# Tuning a nanobody against a family 43 glycosylhydrolase

The starting design is a 116-residue nanobody that sits across the loops and short strand segments of a family 43 glycosylhydrolase from Alteromonadales. All structures and binding changes here are computed by a model, and none is measured.

Target sequence: MPVVKMVMAKVIEAPAIVYRDGYYYLFVSVGSCCRGVDSTYTIRFGRATQITGPYLDQNGVNMMNDGGSILDAGNTVWIGPSGQDLFGTGNIVRHAYDANDNGTPKLLISDLNWQNGWPKY

Starting nanobody: EVQLVESGGGLVQAGGSLRLSCAASGSISSIVRIGWYRQAPGKQRVVVASIVYDGDIDYSNSVKGRFTISRDNAKNTVYLQMNSLKPEDTAVYYCWLLDFYVNSYWGQGTQVTVSS

The two are predicted to dock like this:
Amino acid sequence: MPVVKMVMAKVIEAPAIVYRDGYYYLFVSVGSCCRGVDSTYTIRFGRATQITGPYLDQNGVNMMNDGGSILDAGNTVWIGPSGQDLFGTGNIVRHAYDANDNGTPKLLISDLNWQNGWPKY
Amino acid sequence: EVQLVESGGGLVQAGGSLRLSCAASGSISSIVRIGWYRQAPGKQRVVVASIVYDGDIDYSNSVKGRFTISRDNAKNTVYLQMNSLKPEDTAVYYCWLLDFYVNSYWGQGTQVTVSS
Repeated sequence: MPVVKMVMAKVIEAPAIVYRDGYYYLFVSVGSCCRGVDSTYTIRFGRATQITGPYLDQNGVNMMNDGGSILDAGNTVWIGPSGQDLFGTGNIVRHAYDANDNGTPKLLISDLNWQNGWPKY
Repeated sequence: EVQLVESGGGLVQAGGSLRLSCAASGSISSIVRIGWYRQAPGKQRVVVASIVYDGDIDYSNSVKGRFTISRDNAKNTVYLQMNSLKPEDTAVYYCWLLDFYVNSYWGQGTQVTVSS
């Protein structure tokens, strides 16, 4: 019975999973999109030893129980980062709303680094 | 429920300074981002400055070097020190907070008017 358990967050979109060094890493967008500079999305993550979970964040909190470590909370230029996907384990792509261009959605690509078994920018 | 109350706005001549305060109260969950937006007459609301949960601070290009955001966690208060004010800084300034559960809260706004 293959069940991928999703993060409990109120609005969850764009799940992406990569496998690295014995773990499945789940990345999700949590919040609301599509309001330009009023978007509240952040990118959250956790990992599991089985593809079906449980996915636990850096503090051991289950993503189905309000867990999820923050990868990207945006900044004053790039609002509401979401819609992420990974290229291997070395790059992450996502879009965000450009505060300097009337909230126009733009594609962003960043290096994804790994420290002590966890992703970071 | 979180309430945000801005204060410190007013009328000032170009080149002057103002300090805005935003007091947060209520049942505040872990803060993901907190900061200031502004809306000039007839224009979209835009971000001015913010503090992210890890302490990172960022400014829009139009205010870098002139505005400083800071925060007093003990009082749940965020400040915006605005120096070298220009007429184009005239706007309603809003405090904004995003918590861990992606709830978004806005203050009522405070008017800043910079005369030439």

Residues are numbered sequentially along each chain, without an antibody numbering scheme. In the first two binding loops, CDR1 and CDR2, Val32 and Tyr53 rest on target Ile70, while Arg33, Asp58 and Tyr59 meet the target's Ala73–Thr76 loop. In CDR3, Leu98 meets target Thr40, Phe100 target Arg44, Tyr101 target Asp66, and Val102 target Val30 and Gly31.

Each design is built from and compared with the best one so far, called the reference. Mutations always belong to the nanobody.

## R33K+S50G+Y59F

What happens when three residues facing the target's Ala73–Thr76 loop change?

Result: Computed binding goes up, and this becomes the reference. Arg33 hydrogen-bonds to the backbone of target Asn75, whereas Lys33 bonds to that of Ala73. Phe59 keeps the backbone hydrogen bond to target Thr76, which needs no tyrosine hydroxyl, and position 50 stays peripheral. No single mutation can be credited.

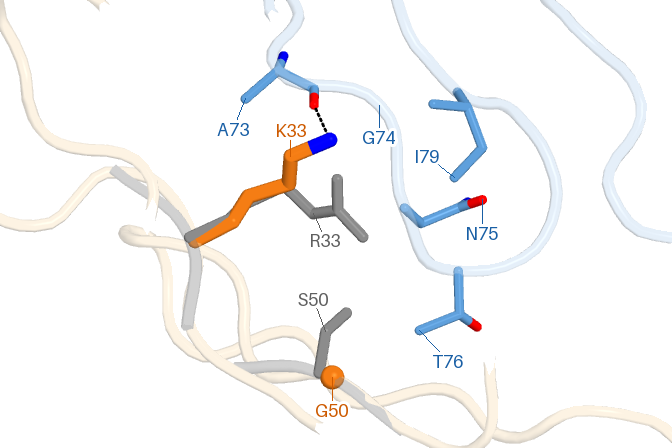
R33K and S50G near target Ala73–Thr76, with old side chains gray, new ones orange and target residues blue. Only one of the repeated predictions is pictured each time, with dashes for its possible hydrogen bonds; the description keeps to bonds found in a majority of the models.

## S30R+D54N

Do two positions without lasting target contacts matter?

Result: The pair is predicted to boost binding and is carried forward. Arg30 only grazes target Asp66 and Asn54 finds no steady partner, though Phe100 now leans on target Arg44. A more positive nanobody may suit the acidic Asp66.

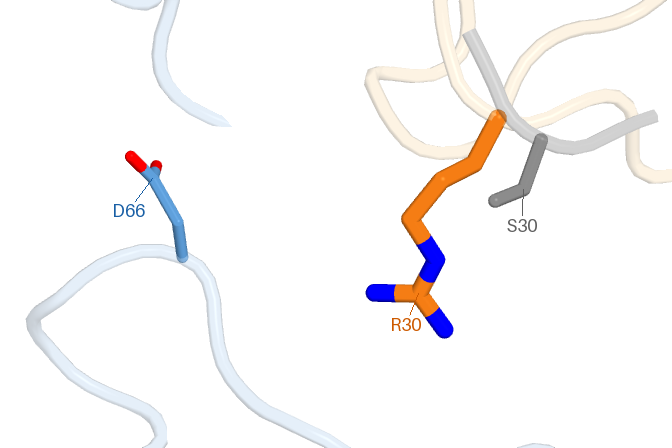
S30R beside target Asp66.

## F100W

How does a larger ring fare at position 100?

Result: It is predicted to be harmful, so Phe100 stays. Tryptophan keeps the backbone hydrogen bond to target Arg44 and adds a bond to the backbone of Asp66. Its packing shifts from target Asp66 and Gly67 toward Ile70. These contacts do not clearly explain the loss, and an extra hydrogen bond evidently guarantees nothing.

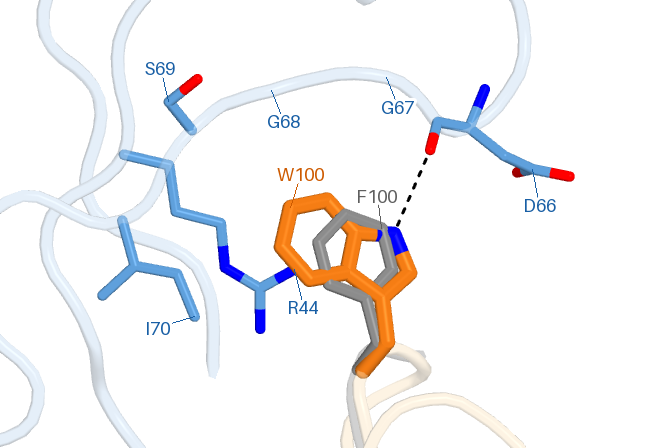
F100W among target Arg44 and Asp66–Ile70.

## R30Y+V32N+Y101H

What if CDR1 and CDR3 change together?

Result: Computed binding goes down sharply, and the design is dropped. The model cannot place it reliably, so its contacts are unknown. In the reference, Val32 lies against target Ile70 and Tyr101 against target Asp66. A polar asparagine or a smaller ring might weaken those contacts.

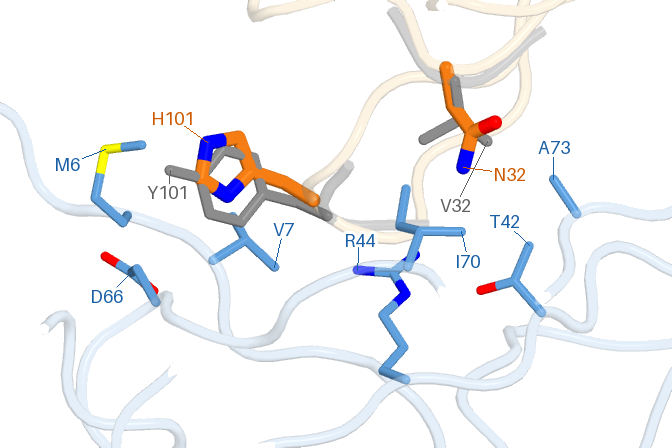
V32N and Y101H, overlaid on the reference's pose, near target Arg44, Asp66 and Ile70.

## V102L+S104N

How do two slightly larger CDR3 side chains fit?

Result: They are predicted to diminish binding greatly, and the reference stands. No dependable binding arrangement emerges. Val102 normally nestles against target Val30, Gly31 and Ser32, where leucine's shape may fit poorly, although S104N could also contribute.

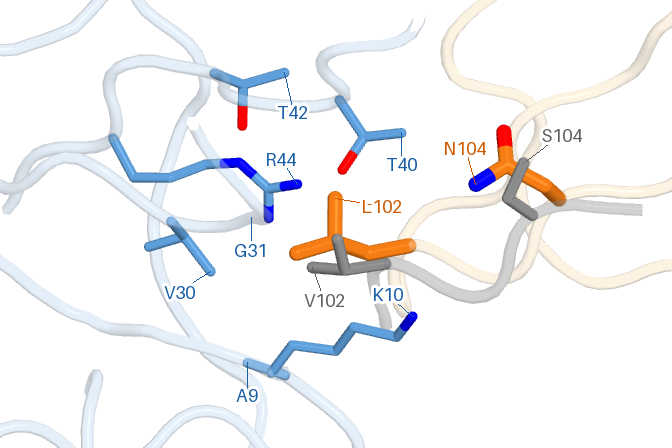
V102L and S104N near target Val30, Gly31 and Thr40.

## G50Q+F59L+F100W

What does Trp100 do alongside two CDR2 mutations?

Result: The combination is predicted to be helpful and becomes the reference. Gln50 brushes target Gly74, Asn75 and Thr76, and Leu59 preserves the backbone bond to Thr76. The nanobody's framework Gln44 also reaches target Val37 and Asn102. Trp100 makes the same contacts as when it loses on its own, so the gain probably depends on the CDR2 changes, alone or together with tryptophan.

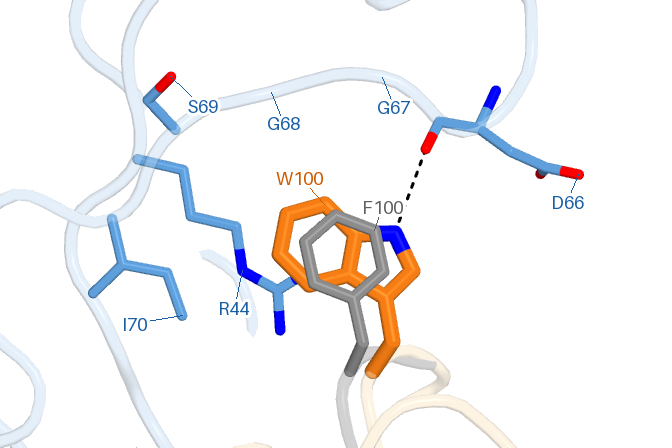
F100W beside target Arg44, Asp66, Gly68 and Ile70.

## R30Y+Y53E+V102P

What follows from one mutation in each binding loop?

Result: This set is predicted to be very harmful and is discarded. Its position on the target is uncertain. In the reference, Arg30 and Tyr53 hydrogen-bond to the backbones of target Asp66 and Ile70, respectively, and Val102 touches target Lys10, Gly31 and Ser32. Proline might distort CDR3, but its effect is not isolated.

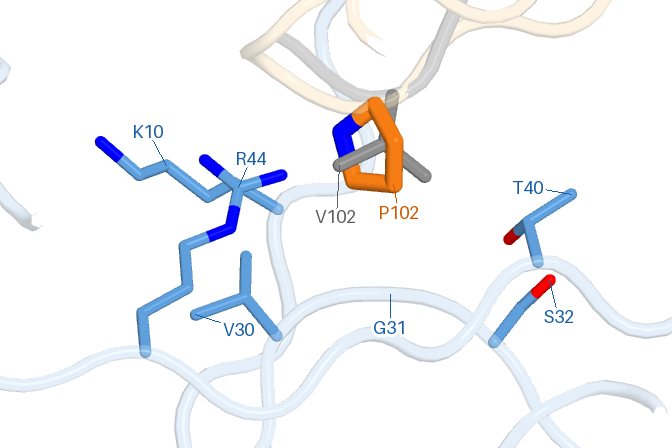
V102P near target Lys10, Gly31 and Ser32.

## V32N+Y53F+Y101R

How does a positive charge opposite target Asp66 combine with two changes near target Ile70?

Result: Computed binding goes down steeply, leaving the reference in place. Arg101 forms a salt bridge with Asp66, but Arg30 and Trp100 lose their hydrogen bonds to that target residue's backbone. Asn32 only skims target Ile70, and Phe53 keeps its packing there but loses its hydrogen bond. One salt bridge apparently cannot repay these losses.

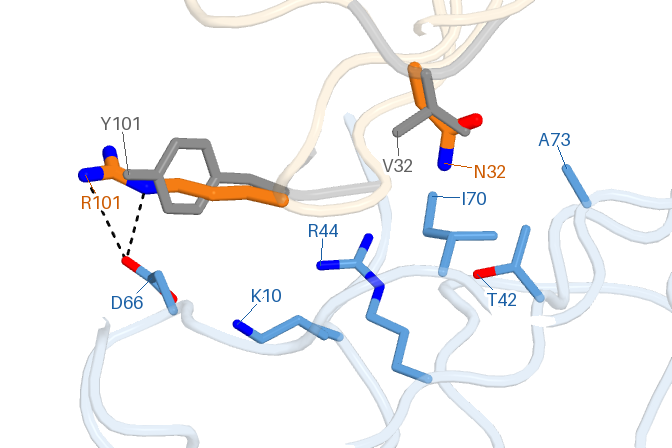
Y101R and V32N near target Arg44, Asp66 and Ile70.

## V102I+N103L+S104A

What about a more hydrophobic end to CDR3?

Result: It is predicted to diminish binding and is not kept. Ile102 trades target Lys10 and Ser32 for Val30 and Thr40, while Leu103 and Ala104 make no lasting contact. Gln44 also leaves the target. Much of the added nonpolar surface seems to find no partner.

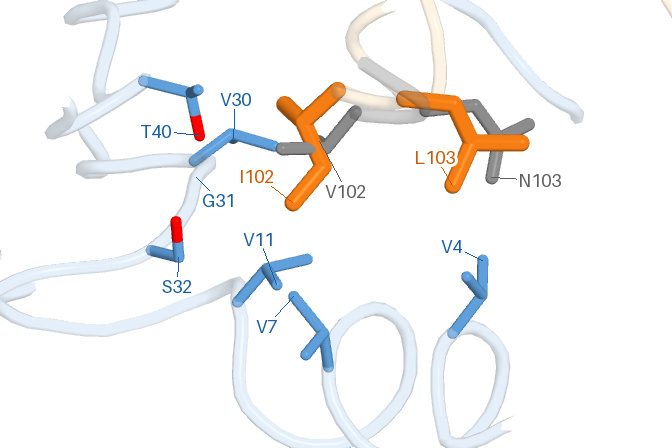
V102I and N103L near target Val30, Gly31, Ser32 and Thr40.

## Y53N

Does position 53 need its ring?

Result: Removing it is predicted to be harmless, with no clear gain, so the reference stays. Asn53 gives up tyrosine's hydrogen bond and close packing at target Ile70, and Val32 loses its contact there too. In possible compensation, Arg30 and Gln50 bond to the backbones of target Gly68 and Gly74, respectively, and Val52 settles on target Ala73.

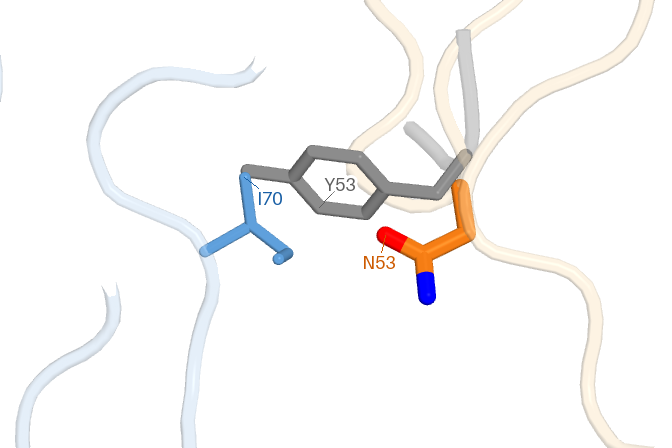
Y53N beside target Ile70.

## Q50L+L98I

How do leucine at 50 and isoleucine at 98 fare?

Result: Computed binding goes down, and neither is kept. Leu50 presses on target Thr76, Ile98 retains the contact with target Thr40, and Gln44 loses target Val37. Leucine lacks glutamine's hydrogen-bonding side chain, which may matter beside this polar loop, but the contacts give no clear cause.

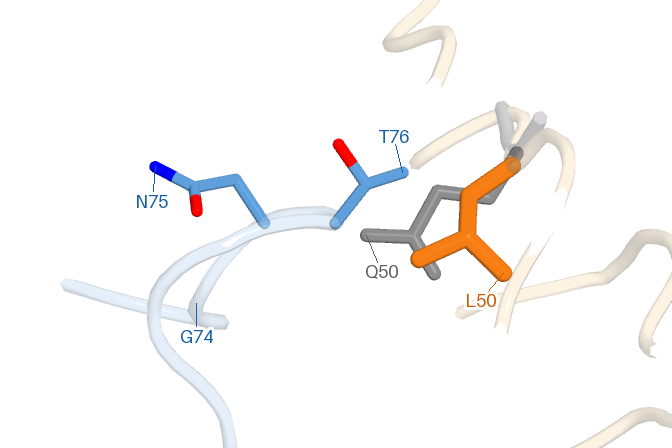
Q50L beside target Gly74, Asn75 and Thr76.

## N103T

Does swapping one small polar residue for another matter here?

Result: Computed binding is about unchanged, and Asn103 stays. Its faint contact with target Lys10 disappears with threonine, while Val102 gains a backbone hydrogen bond to target Ser32. Position 103 appears to contribute little.

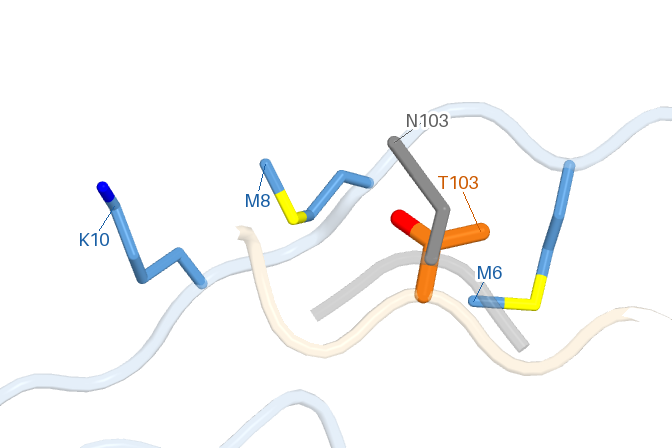
N103T near target Met6, Met8 and Lys10.

## Y53S+D58S+W100Y

What do two serines and a different aromatic ring do?

Result: Together they are predicted to be harmless but no improvement, so the reference holds. Ser53 loosens from target Ile70, and Ser58 loses target Thr76. Tyr100 keeps the backbone bond to target Arg44 and bonds to the backbones of Gly67 and Gly68, while Gln50 and Val52 gain contacts. Gains and losses may cancel.

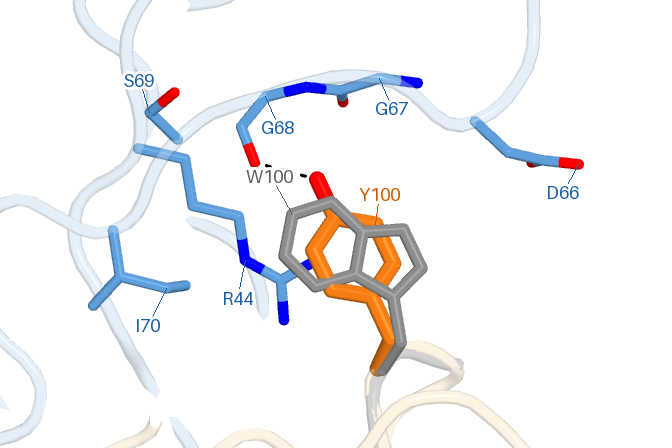
W100Y among target Arg44, Gly67 and Gly68.

## D58N+W100F+Y101P

What if Phe100 returns, with proline next door and asparagine at 58?

Result: The trio is predicted to be strongly harmful and is set aside. The model finds no trustworthy placement. Proline removes the tyrosine that both lies against and hydrogen-bonds to target Asp66, and it constrains the backbone. That is a plausible cause, though the other mutations may share it.

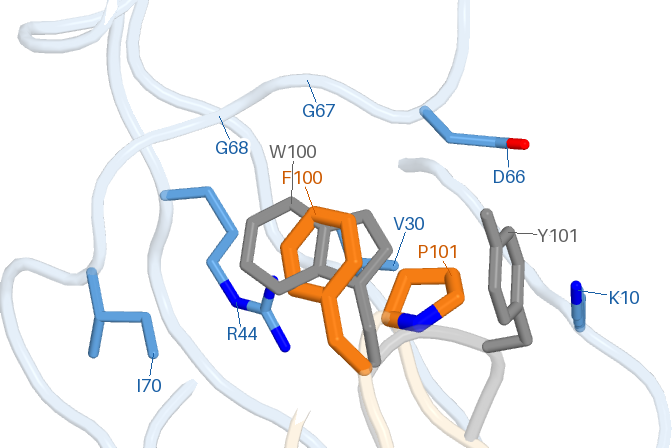
W100F and Y101P near target Arg44 and Asp66–Gly68.

## R30N+V102T+N103R

What happens when arginine moves from CDR1 to CDR3 and position 102 turns polar?

Result: Computed binding stays roughly level, and the reference is retained. Asn30 loses arginine's bond to target Asp66, while Arg103 reaches target Met8. Thr102, similar to valine in shape, rests on target Val30 and Gly31 and hydrogen-bonds to Ser32 and Thr40, perhaps offsetting the loss.

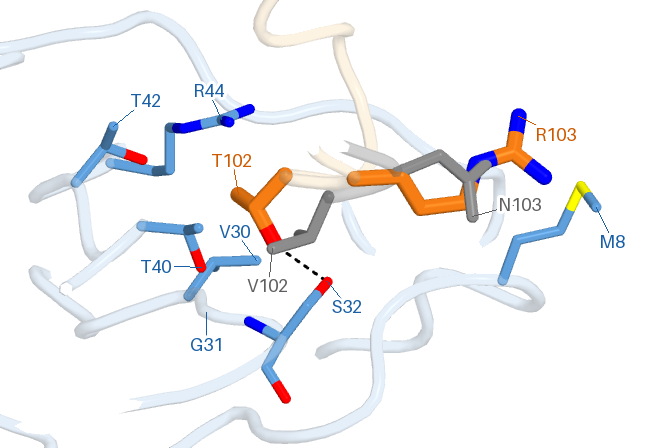
V102T and N103R near target Met8, Ser32 and Thr40.

## Y53E

What does glutamate at 53 do alone?

Result: It is predicted to boost binding and becomes the reference. Glu53 hardly meets target Ile70, but Arg30 and Gln50 gain bonds to the backbones of target Gly68 and Gly74, and Val52 contacts target Ala73. Losing the ring may let these neighbors settle. Y53N gains the same contacts without benefit, however, so they are not a full explanation. One difference is that Val32 here stays on target Ile70.

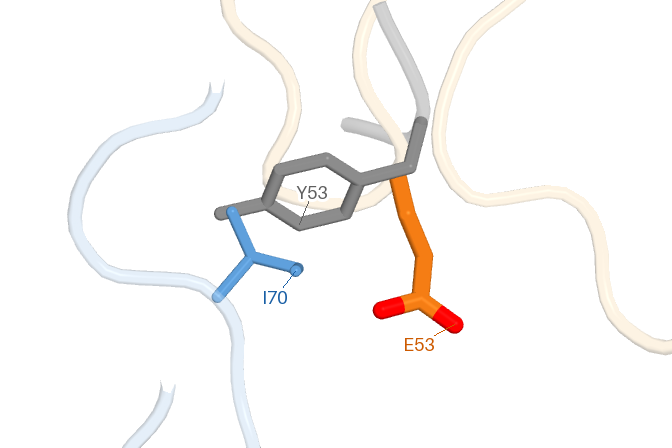
Y53E beside target Ile70.

## The best design: S30R+R33K+S50Q+Y53E+D54N+Y59L+F100W

This last reference is the best overall, with a confidently modelled interface and predicted binding far above the start.

Final nanobody: EVQLVESGGGLVQAGGSLRLSCAASGSISRIVKIGWYRQAPGKQRVVVAQIVENGDIDLSNSVKGRFTISRDNAKNTVYLQMNSLKPEDTAVYYCWLLDWYVNSYWGQGTQVTVSS

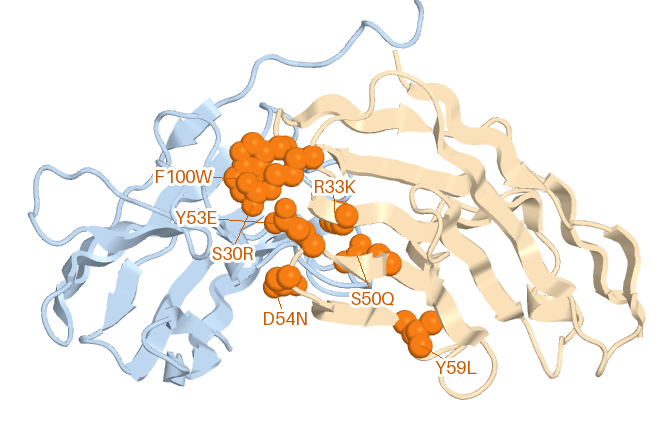
The final complex, with the target pale blue, the nanobody pale orange and side chains that differ from the start as orange spheres.

## What this target wants

The predictions favor an aromatic pair in CDR3: a ring at 100 against target Arg44 and Gly68, with the preferred ring depending on context, and Tyr101 on target Asp66. Position 102 seems to suit a small branched residue, valine or possibly threonine, against target Gly31, while Leu98 covers target Thr40.

Around these, the favored design keeps hydrophobic Val32 on target Ile70 and uses long polar side chains to reach the target's backbone: Arg30 to Asp66 and Gly68, Lys33 to Ala73, and Gln50 to Gly74. Positions 53 and 59 need no ring, and glutamate does best at 53.

The predictions disfavor designs carrying proline at 101 or 102, other replacements of Tyr101, larger residues at 102, Asn32 or Tyr30. Each appears only alongside other mutations, so these warnings apply most firmly to the combinations tried.